# Design review: a minibinder against a MarR family regulator

The target is a DNA-binding transcriptional regulator of the MarR family from Microbacteriaceae, possibly a single domain of the full protein.

Target sequence: MSELEQSELKAVLADLVQTNHRLTRVAAQATGNTDSPAMWRTLSALNGAHPMRLGDLAALSRVAQPTMTKLVSGLVESGQLERIPDPADARASLIGITASGVNNLLRWRSELASALVPLFADLSQAEIATLSGAVQIIRDHIDP

The site is a mostly helical surface that also takes in two stretches of loop. The binder was a 74-residue minibinder.

Starting design: SGPMSEEERRLTALFDEIEERWIVHGASEADKAEVIRLAARAERNGWTALFERILDLLYNFFGIDREEYARLRR

Modelled complex:
């Protein structure tokens, strides 16, 4: 890859990161949802993952451990998360997502997508295919 | 004052409580104005570390960047 091509790629990737962040914010505001972004990051981190220690979850969610303790306790009380004994250390617990938590995460993702549709209602099938292709390229490179 | 004045410590503790409440329970548009005022106070007093934390919270919850913050603080 030439130096010019590498520079162009860097600019595109920087724009993509910034645009994706803004898109998520616009969608959240449009839903009127007051839920914490940290709550959704926490559920997302656990969806399709093995249960993990609270400290690891706090790091992935970018939340201080004392705050994560309170967030997790509320989600356990609402049935979205569960505490599971750690098979490697009987005195420790892991945090896992429940079926209820997965359902809530999927509902939230659907609400975000629905809120965005009006902003993109004029897209052609070709433009939709372009977006789909971009998503596939990203997934193939960050989740090999 | 010393490395961190009593005023800065008090505002930091108040912000810590707000941040925790928002992370645990969420926040709405009605909650935004209080935190913009806290950011403005930190900015005027030169409490840079606190100011950047407050801006980060506003960005994470409402998508407010520095340019928009500057407009909103009047």
């Amino acid at each position: 890859m030439s130096e010019l091509e590498q520079s162009e790629l860097k600019a595109v990737l920087a724009d993509l990161v910034q645009t994706n962040h803004r898109l998520t914010r616009v969608a959240a505001q449009a839903t009127g949802n007051t839920d914490s972004p940290a709550m959704w990051r926490t559920l997302s981190a656990l969806n399709g993952a093995h249960p993990m220690r609270l400290g690891d979850l706090a790091a992935l969610s970018r939340v201080a451990q004392p705050t994560m303790t309170k967030l997790v306790s509320g989600l356990v009380e609402s049935g979205q998360l569960e505490r599971i004994p750690d098979p490697a250390d009987a005195r420790a617990s892991l945090i896992g997502i429940t079926a209820s938590g997965v359902n809530n995460l999927l509902r939230w993702r659907s609400e975000l997508a629905s809120a965005l549709v009006p902003l993109f209602a004029d897209l052609s099938q070709a433009e939709i295919a372009t977006l789909s292709g971009a998503v596939q390229i990203i997934r193939d490179h960050i989740d090999p | 004052s010393g490395p961190m004045s009593e005023e800065e410590r008090r505002l930091t503790a108040l912000f810590d409580e707000i941040e925790e409440r928002w992370i645990v329970h969420g926040a709405s548009e009605a909650d935004k104005a209080e935190v913009i005022r806290l950011a403005a106070r930190a900015e005027r007093n030169g409490w840079t570390a606190l100011f950047e934390r407050i801006l980060d919270l506003l960005y994470n919850f409402f998508g407010i960047d520095r340019e928009e913050y500057a407009r909103l603080r009047r």

All structures and binding effects described here were computed, and none was measured.

At the start, the binder's first helix met target Ser36, Val63, Thr67 and Lys70, and the following loop reached target Thr34. Its third helix lay against target His21, Arg25, Gln29, Ser36 and Pro37. Each step made one substitution in the binder and was compared with the best design so far.

## 1. Ala27Phe

Binder Ala27, in the loop after the first helix, formed a backbone-to-backbone hydrogen bond with target Thr34. With phenylalanine there, predicted binding was greatly diminished. No reliable complex emerged, and the substitution was dropped. A rigid aromatic ring may be hard to accommodate where two backbones approach so closely.

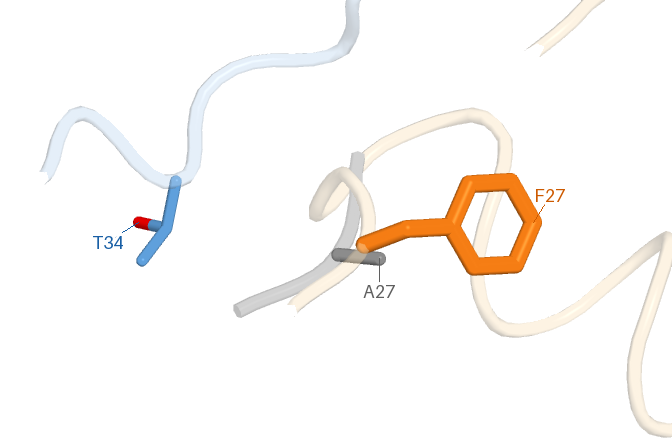
Ala27Phe beside target Thr34, with the old side chain in gray, the new one in orange and target residues in blue, as in all close-ups. Only one of the repeated predictions is pictured each time, with dashes for its possible hydrogen bonds; the text follows the consensus of the predictions, so the two can differ.

## 2. Phe61Ile

Phe61, on the binder's third helix, rested against target Ser36 and Pro37. When it became isoleucine, predicted binding went down sharply, and the binder had no dependable placement. Aromatic faces stack well on proline rings, which a branched aliphatic side chain probably could not imitate.

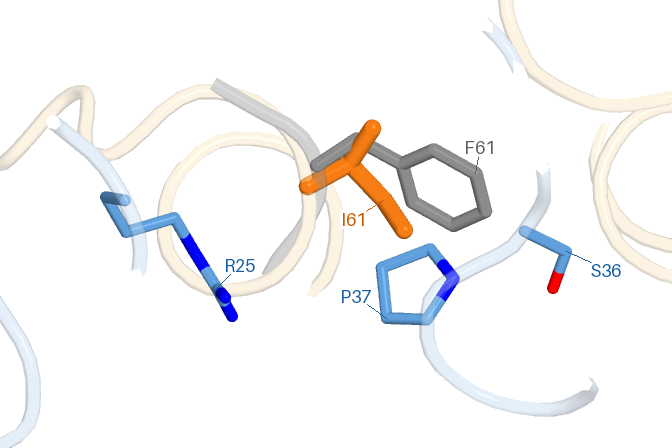
Phe61Ile, overlaid on the earlier pose, with target Arg25, Ser36 and Pro37.

## 3. Val24Glu

Val24, on the binder's first helix, only grazed target Thr67, Lys70 and Leu71. Carrying glutamate instead, the binder was expected to attach far less firmly, and its position became uncertain. Although the lysine offered a possible partner, confining a charge beside the leucine may have cost more than pairing could repay.

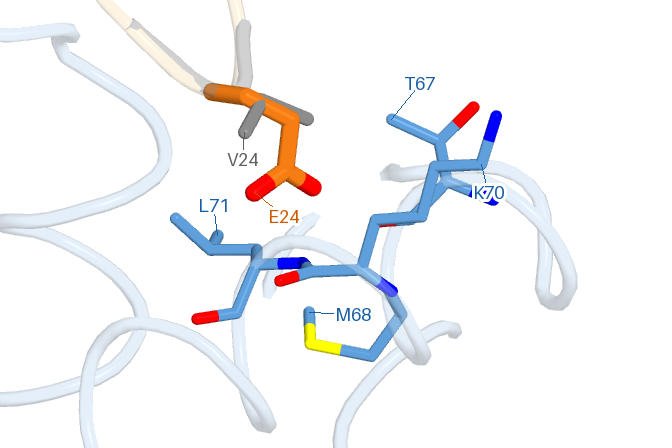
Val24Glu, overlaid on the earlier pose, with target Thr67, Met68, Lys70 and Leu71.

## 4. Gly26Asn

This step examined asparagine in place of the binder's loop residue Gly26, which brushed target Thr34, Asp35 and Ser36. Modelled binding was much reduced, with no credible docking. Glycine may have allowed a tight turn or a close approach that left no room for a side chain.

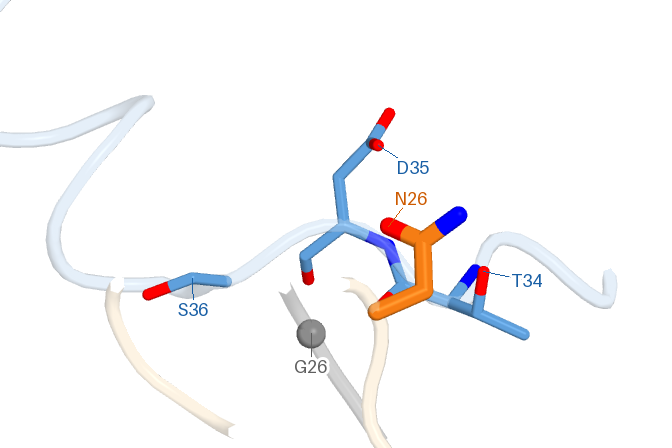
Gly26Asn, overlaid on the earlier pose, with target Thr34, Asp35 and Ser36.

## 5. Phe61Met

Methionine replaced the binder ring that lay on target Ser36 and Pro37. Predicted binding dropped steeply, and no trustworthy arrangement was found. Like isoleucine, methionine is hydrophobic but lacks a flat face, suggesting that shape mattered here as well as nonpolar character.

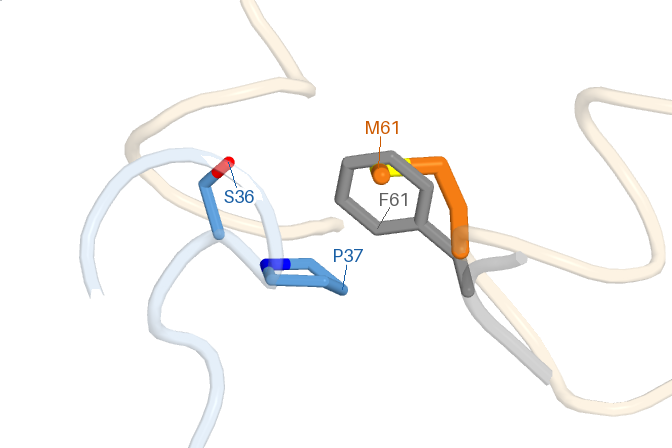
Phe61Met, overlaid on the earlier pose, with target Ser36 and Pro37.

## 6. Ile23Phe

Ile23, on the binder's first helix, nestled against target Val63 and Thr67 and made a backbone hydrogen bond to target Ser36. With phenylalanine, the binder was predicted to hold much less firmly and had no well-defined pose. The longer ring may have overfilled the space, disturbing packing and hydrogen bond together.

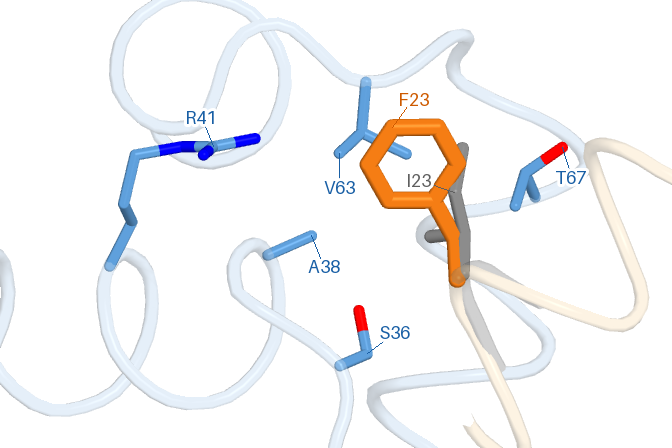
Ile23Phe, overlaid on the earlier pose, with target Ser36, Ala38, Arg41, Val63 and Thr67.

## 7. Val24Pro

Proline was examined at binder Val24, which lightly touched target Thr67, Lys70 and Leu71. Computed binding was severely weakened, leaving no convincing complex. Proline lacks the amide hydrogen that helices rely on, so it may have distorted this segment in addition to removing the valine's contacts.

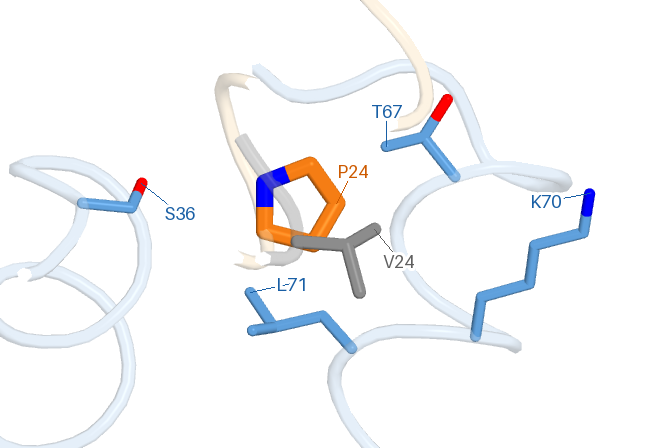
Val24Pro, overlaid on the earlier pose, with target Ser36, Thr67, Lys70 and Leu71.

## 8. Tyr59Lys

Tyr59, on the binder's third helix, packed against and hydrogen-bonded to target His21, while also forming a backbone hydrogen bond to target Arg25. On changing it to lysine, predicted binding fell a long way, and the binder could not be placed reliably. Losing the ring and bringing positive charge toward an arginine-rich surface could both have contributed.

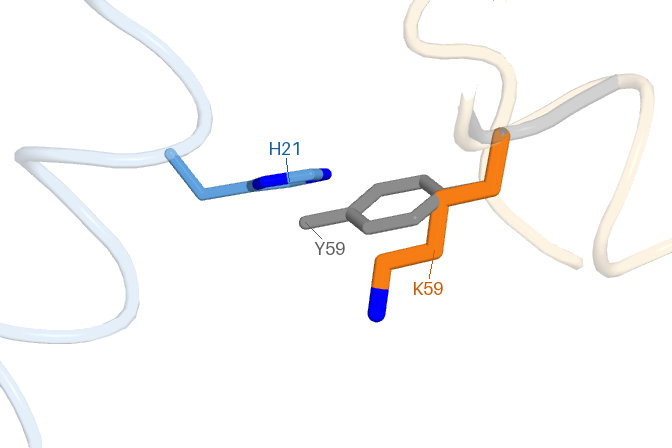
Tyr59Lys, overlaid on the earlier pose, with target His21.

## 9. Asn60Asp

Asn60, also on the binder's third helix, made only glancing contact with target His21, Arg25 and Pro37. Carrying aspartate, the binder was predicted to attach far more firmly, and this became the best design so far. Asp60 packed against target Pro37 and formed a salt bridge with target Arg41. The two side chains are nearly the same size, so the gain probably came from adding a complementary charge without needing more room.

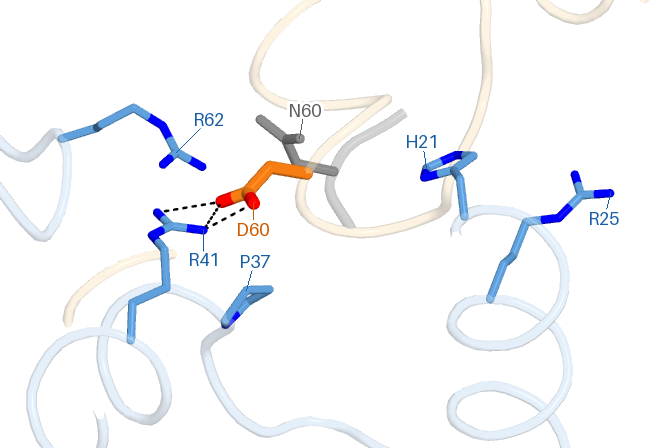
Asn60Asp with target His21, Arg25, Pro37, Arg41 and Arg62.

## 10. Ala27Gln

In the Asp60 design, glutamine was examined at binder Ala27, whose backbone still bonded to that of target Thr34. Predicted binding was essentially unaffected, so alanine stayed. Gln27 kept the hydrogen bond and added packing on Thr34. Elsewhere, binder Tyr59 gained a backbone hydrogen bond to target His21, while binder Glu68 lost a salt bridge to target Arg25. These changes may have offset each other. A flexible polar chain apparently fitted where the rigid ring of step 1 had not, although that was tried before Asp60 was present.

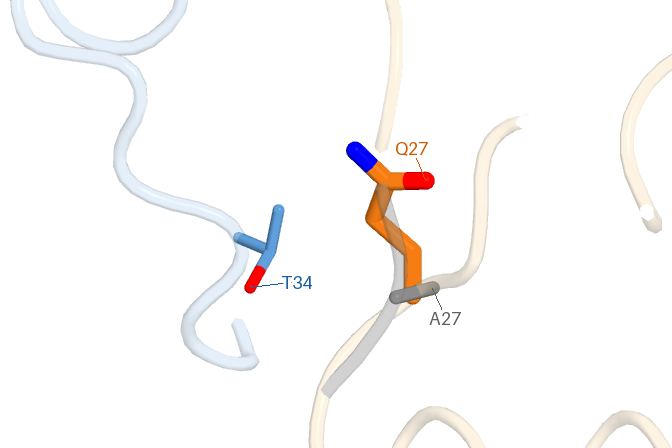
Ala27Gln with target Thr34.

## 11. Pro3Ala

Pro3 lay in the loop at the binder's N-terminus, without lasting target contact. When it became alanine, modelled binding stayed about level, and the substitution was not kept. Ala3 made no persistent contact either, consistent with a position outside the interface.

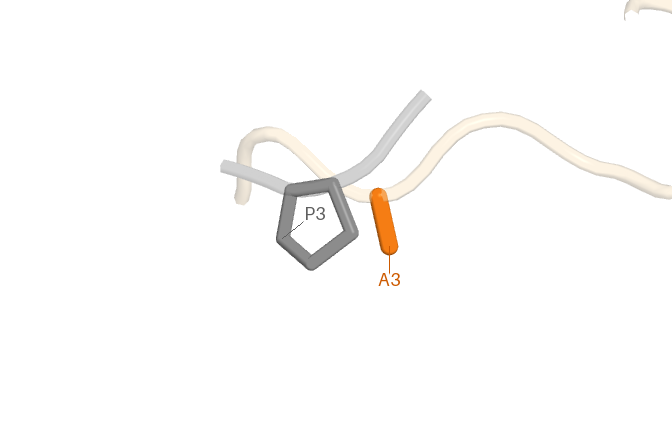
Pro3Ala, with no target residue near enough to be drawn.

## 12. Phe62Arg

Phe62, on the binder's third helix, had initially made a backbone hydrogen bond to target Gln29, but by now only skimmed target Arg25. Carrying arginine there, the binder was expected to attach much more weakly, with no settled binding mode. So little contact does not explain the loss. The ring may have supported the binder's own core, or the new charge may have repelled Arg25.

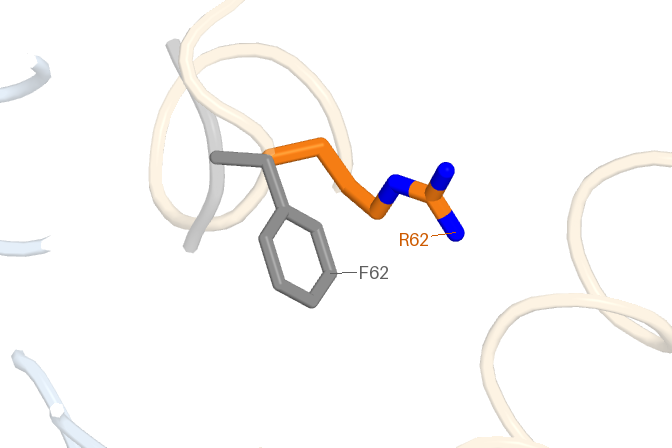
Phe62Arg, overlaid on the earlier pose, with no target residue close enough to show.

## 13. Trp22Ser

Serine was examined in place of Trp22, a residue of the binder's first helix that scarcely reached target Ser36. Predicted binding was heavily diminished, and the docking became unreliable. Target contacts again offered little explanation. The large indole may have braced the binder so that neighboring Ile23 was properly presented.

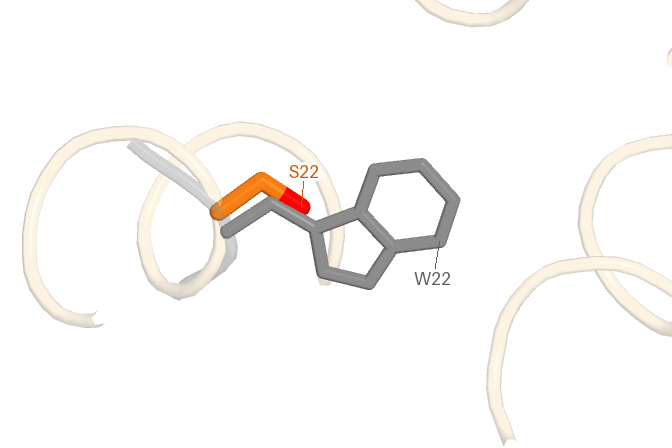
Trp22Ser, overlaid on the earlier pose, with no target residue within drawing range.

## 14. Val24Gln

Binder Val24, still at the fringe of target Thr67, Lys70 and Leu71, was changed to glutamine. Computed binding went down markedly, without a dependable pose. Since glutamine is neutral, charge alone was unlikely to explain the glutamate result. Both side chains are longer and more polar than valine.

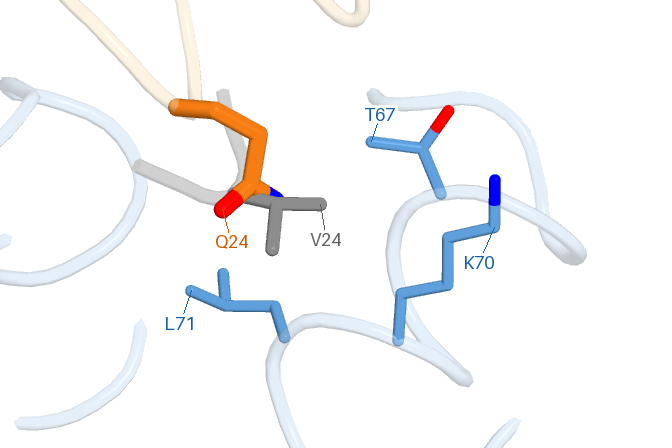
Val24Gln with target Thr67, Lys70 and Leu71.

## 15. Glu29Gln

Glu29, on the binder's second helix, made marginal contact with the target's Gln29, which happens to share its number. Carrying glutamine, the binder was predicted to attach more firmly, and the substitution joined Asp60 in the best design so far.

The two glutamines now packed together. Binder Ala27 switched its backbone hydrogen bond from target Thr34 to Asp35, binder Tyr59 gained a backbone hydrogen bond to target His21, and binder Glu68 lost its salt bridge to target Arg25. The last two changes had also appeared in step 10 without net benefit. The likelier explanation was that a neutral amide sat more comfortably against the target's glutamine and let the nearby loop resettle.

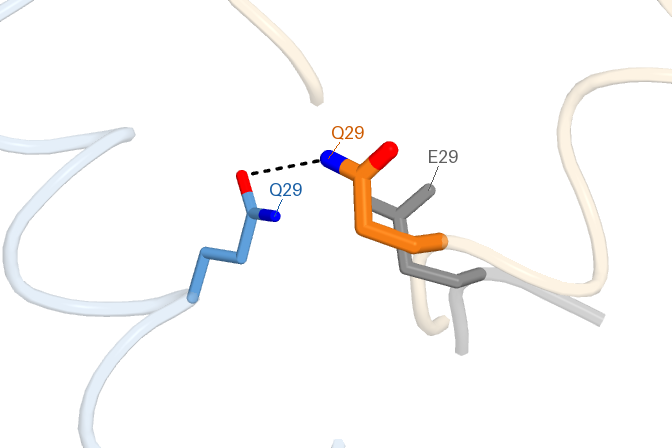
Binder Glu29Gln with target Gln29.

## 16. Val24Ser

Serine was examined at binder Val24, which now packed against target Lys70 and Leu71. Modelled binding was greatly reduced, and no reliable placement remained. With a small polar residue faring as poorly as the longer ones, excess size could not be the whole story. All four replacements were consistent with a need for a compact, nonpolar side chain that preserves the helix.

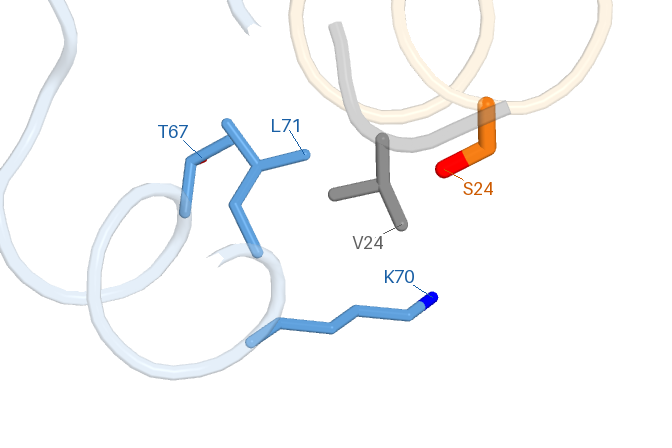
Val24Ser with target Thr67, Lys70 and Leu71.

## 17. Glu20Phe

Glu20, on the binder's first helix, lay against target Thr67 and Lys70 and formed a salt bridge with that lysine. With phenylalanine substituted, predicted binding declined drastically, and the complex was poorly defined. The ring probably could not compensate for the lost charge pairing, and its bulk may also have interfered.

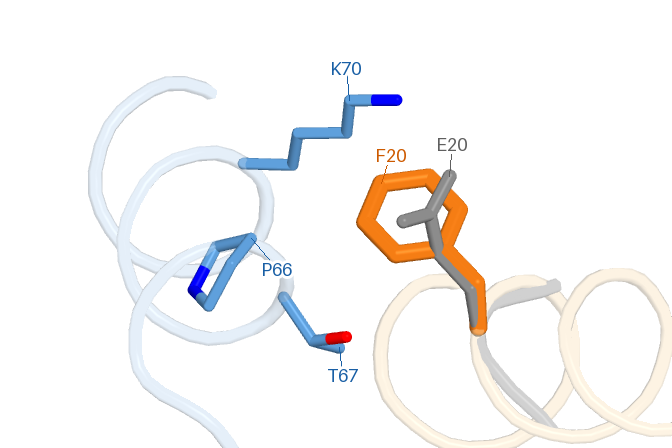
Glu20Phe, overlaid on the earlier pose, with target Pro66, Thr67 and Lys70.

## 18. Phe61Trp

Binder Phe61 still rested on target Ser36 and Pro37. Carrying tryptophan instead, the binder was expected to attach far less firmly. Trp61 nevertheless retained both contacts, extended to target Asp35 and made a backbone hydrogen bond to target Arg25. Binder Glu20 also gained a hydrogen bond to target Thr67. However, binder Ala27 returned from target Asp35 to Thr34, and the packing between the two glutamines disappeared. The larger ring may have displaced the arrangement reached in step 15, though the contacts do not fully explain so large a loss.

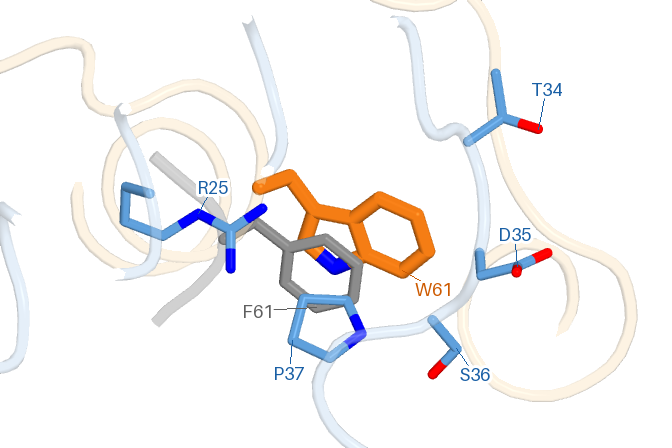
Phe61Trp with target Arg25, Thr34, Asp35, Ser36 and Pro37.

## 19. Phe61Tyr

Tyrosine was examined at binder Phe61, adding a hydroxyl to the ring over target Ser36 and Pro37. Predicted binding was diminished, though less than with the other replacements here, and phenylalanine stayed. Tyr61 preserved the packing, and binder Glu20 gained a hydrogen bond to target Thr67, so the contacts did not account for the decline. The hydroxyl may have been crowded, or partly buried without a partner.

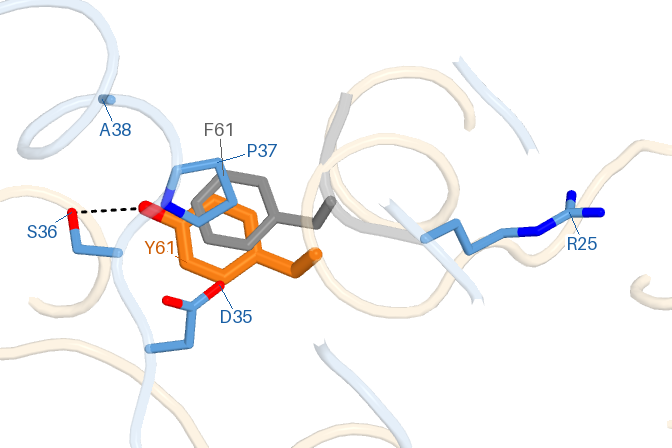
Phe61Tyr with target Arg25, Asp35, Ser36, Pro37 and Ala38.

## What the predictions favor against this target

The best design overall was Glu29Gln/Asn60Asp. It was predicted to bind far better than the starting design, with a confidently modelled interface.

Final design: SGPMSEEERRLTALFDEIEERWIVHGASQADKAEVIRLAARAERNGWTALFERILDLLYDFFGIDREEYARLRR

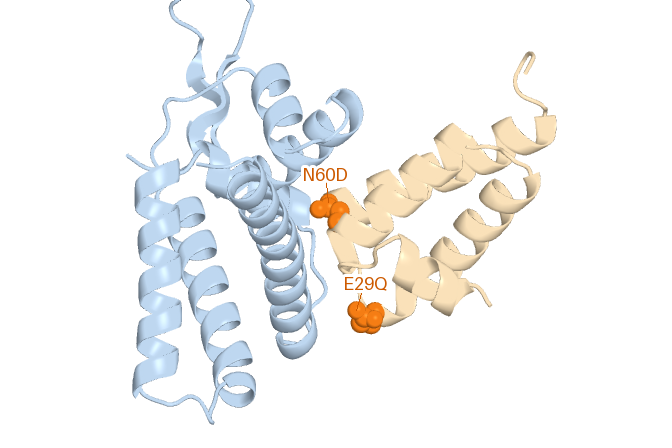
The whole final complex, with the target in pale blue, the binder in pale orange and the side chains that differ from the start as orange spheres.

On the binder's third helix, the predictions favor a short acidic side chain at position 60. In the final model, Asp60 formed salt bridges with target Arg41 and Arg62, packed on target Pro37 and made a backbone hydrogen bond to target His21. Beside it, they favor tyrosine at 59 against target His21 and phenylalanine at 61 over target Ser36 and Pro37, where both aliphatic and larger aromatic replacements fared worse.

On the first helix, they favor Glu20 paired with target Lys70, and compact hydrophobic side chains: Ile23 against target Val63 and Thr67, and Val24 against target Lys70 and Leu71. Beyond that helix, they favor Gly26, alanine or glutamine at 27 with its backbone bonded to the target's loop, and a neutral amide at 29 facing target Gln29.

The predictions argue against phenylalanine at binder positions 20, 23 and 27, polar residues or proline at 24, and positive charge at 59 or 62. They also favor keeping binder Trp22 and Phe62, which appeared to matter despite minimal contact with the target.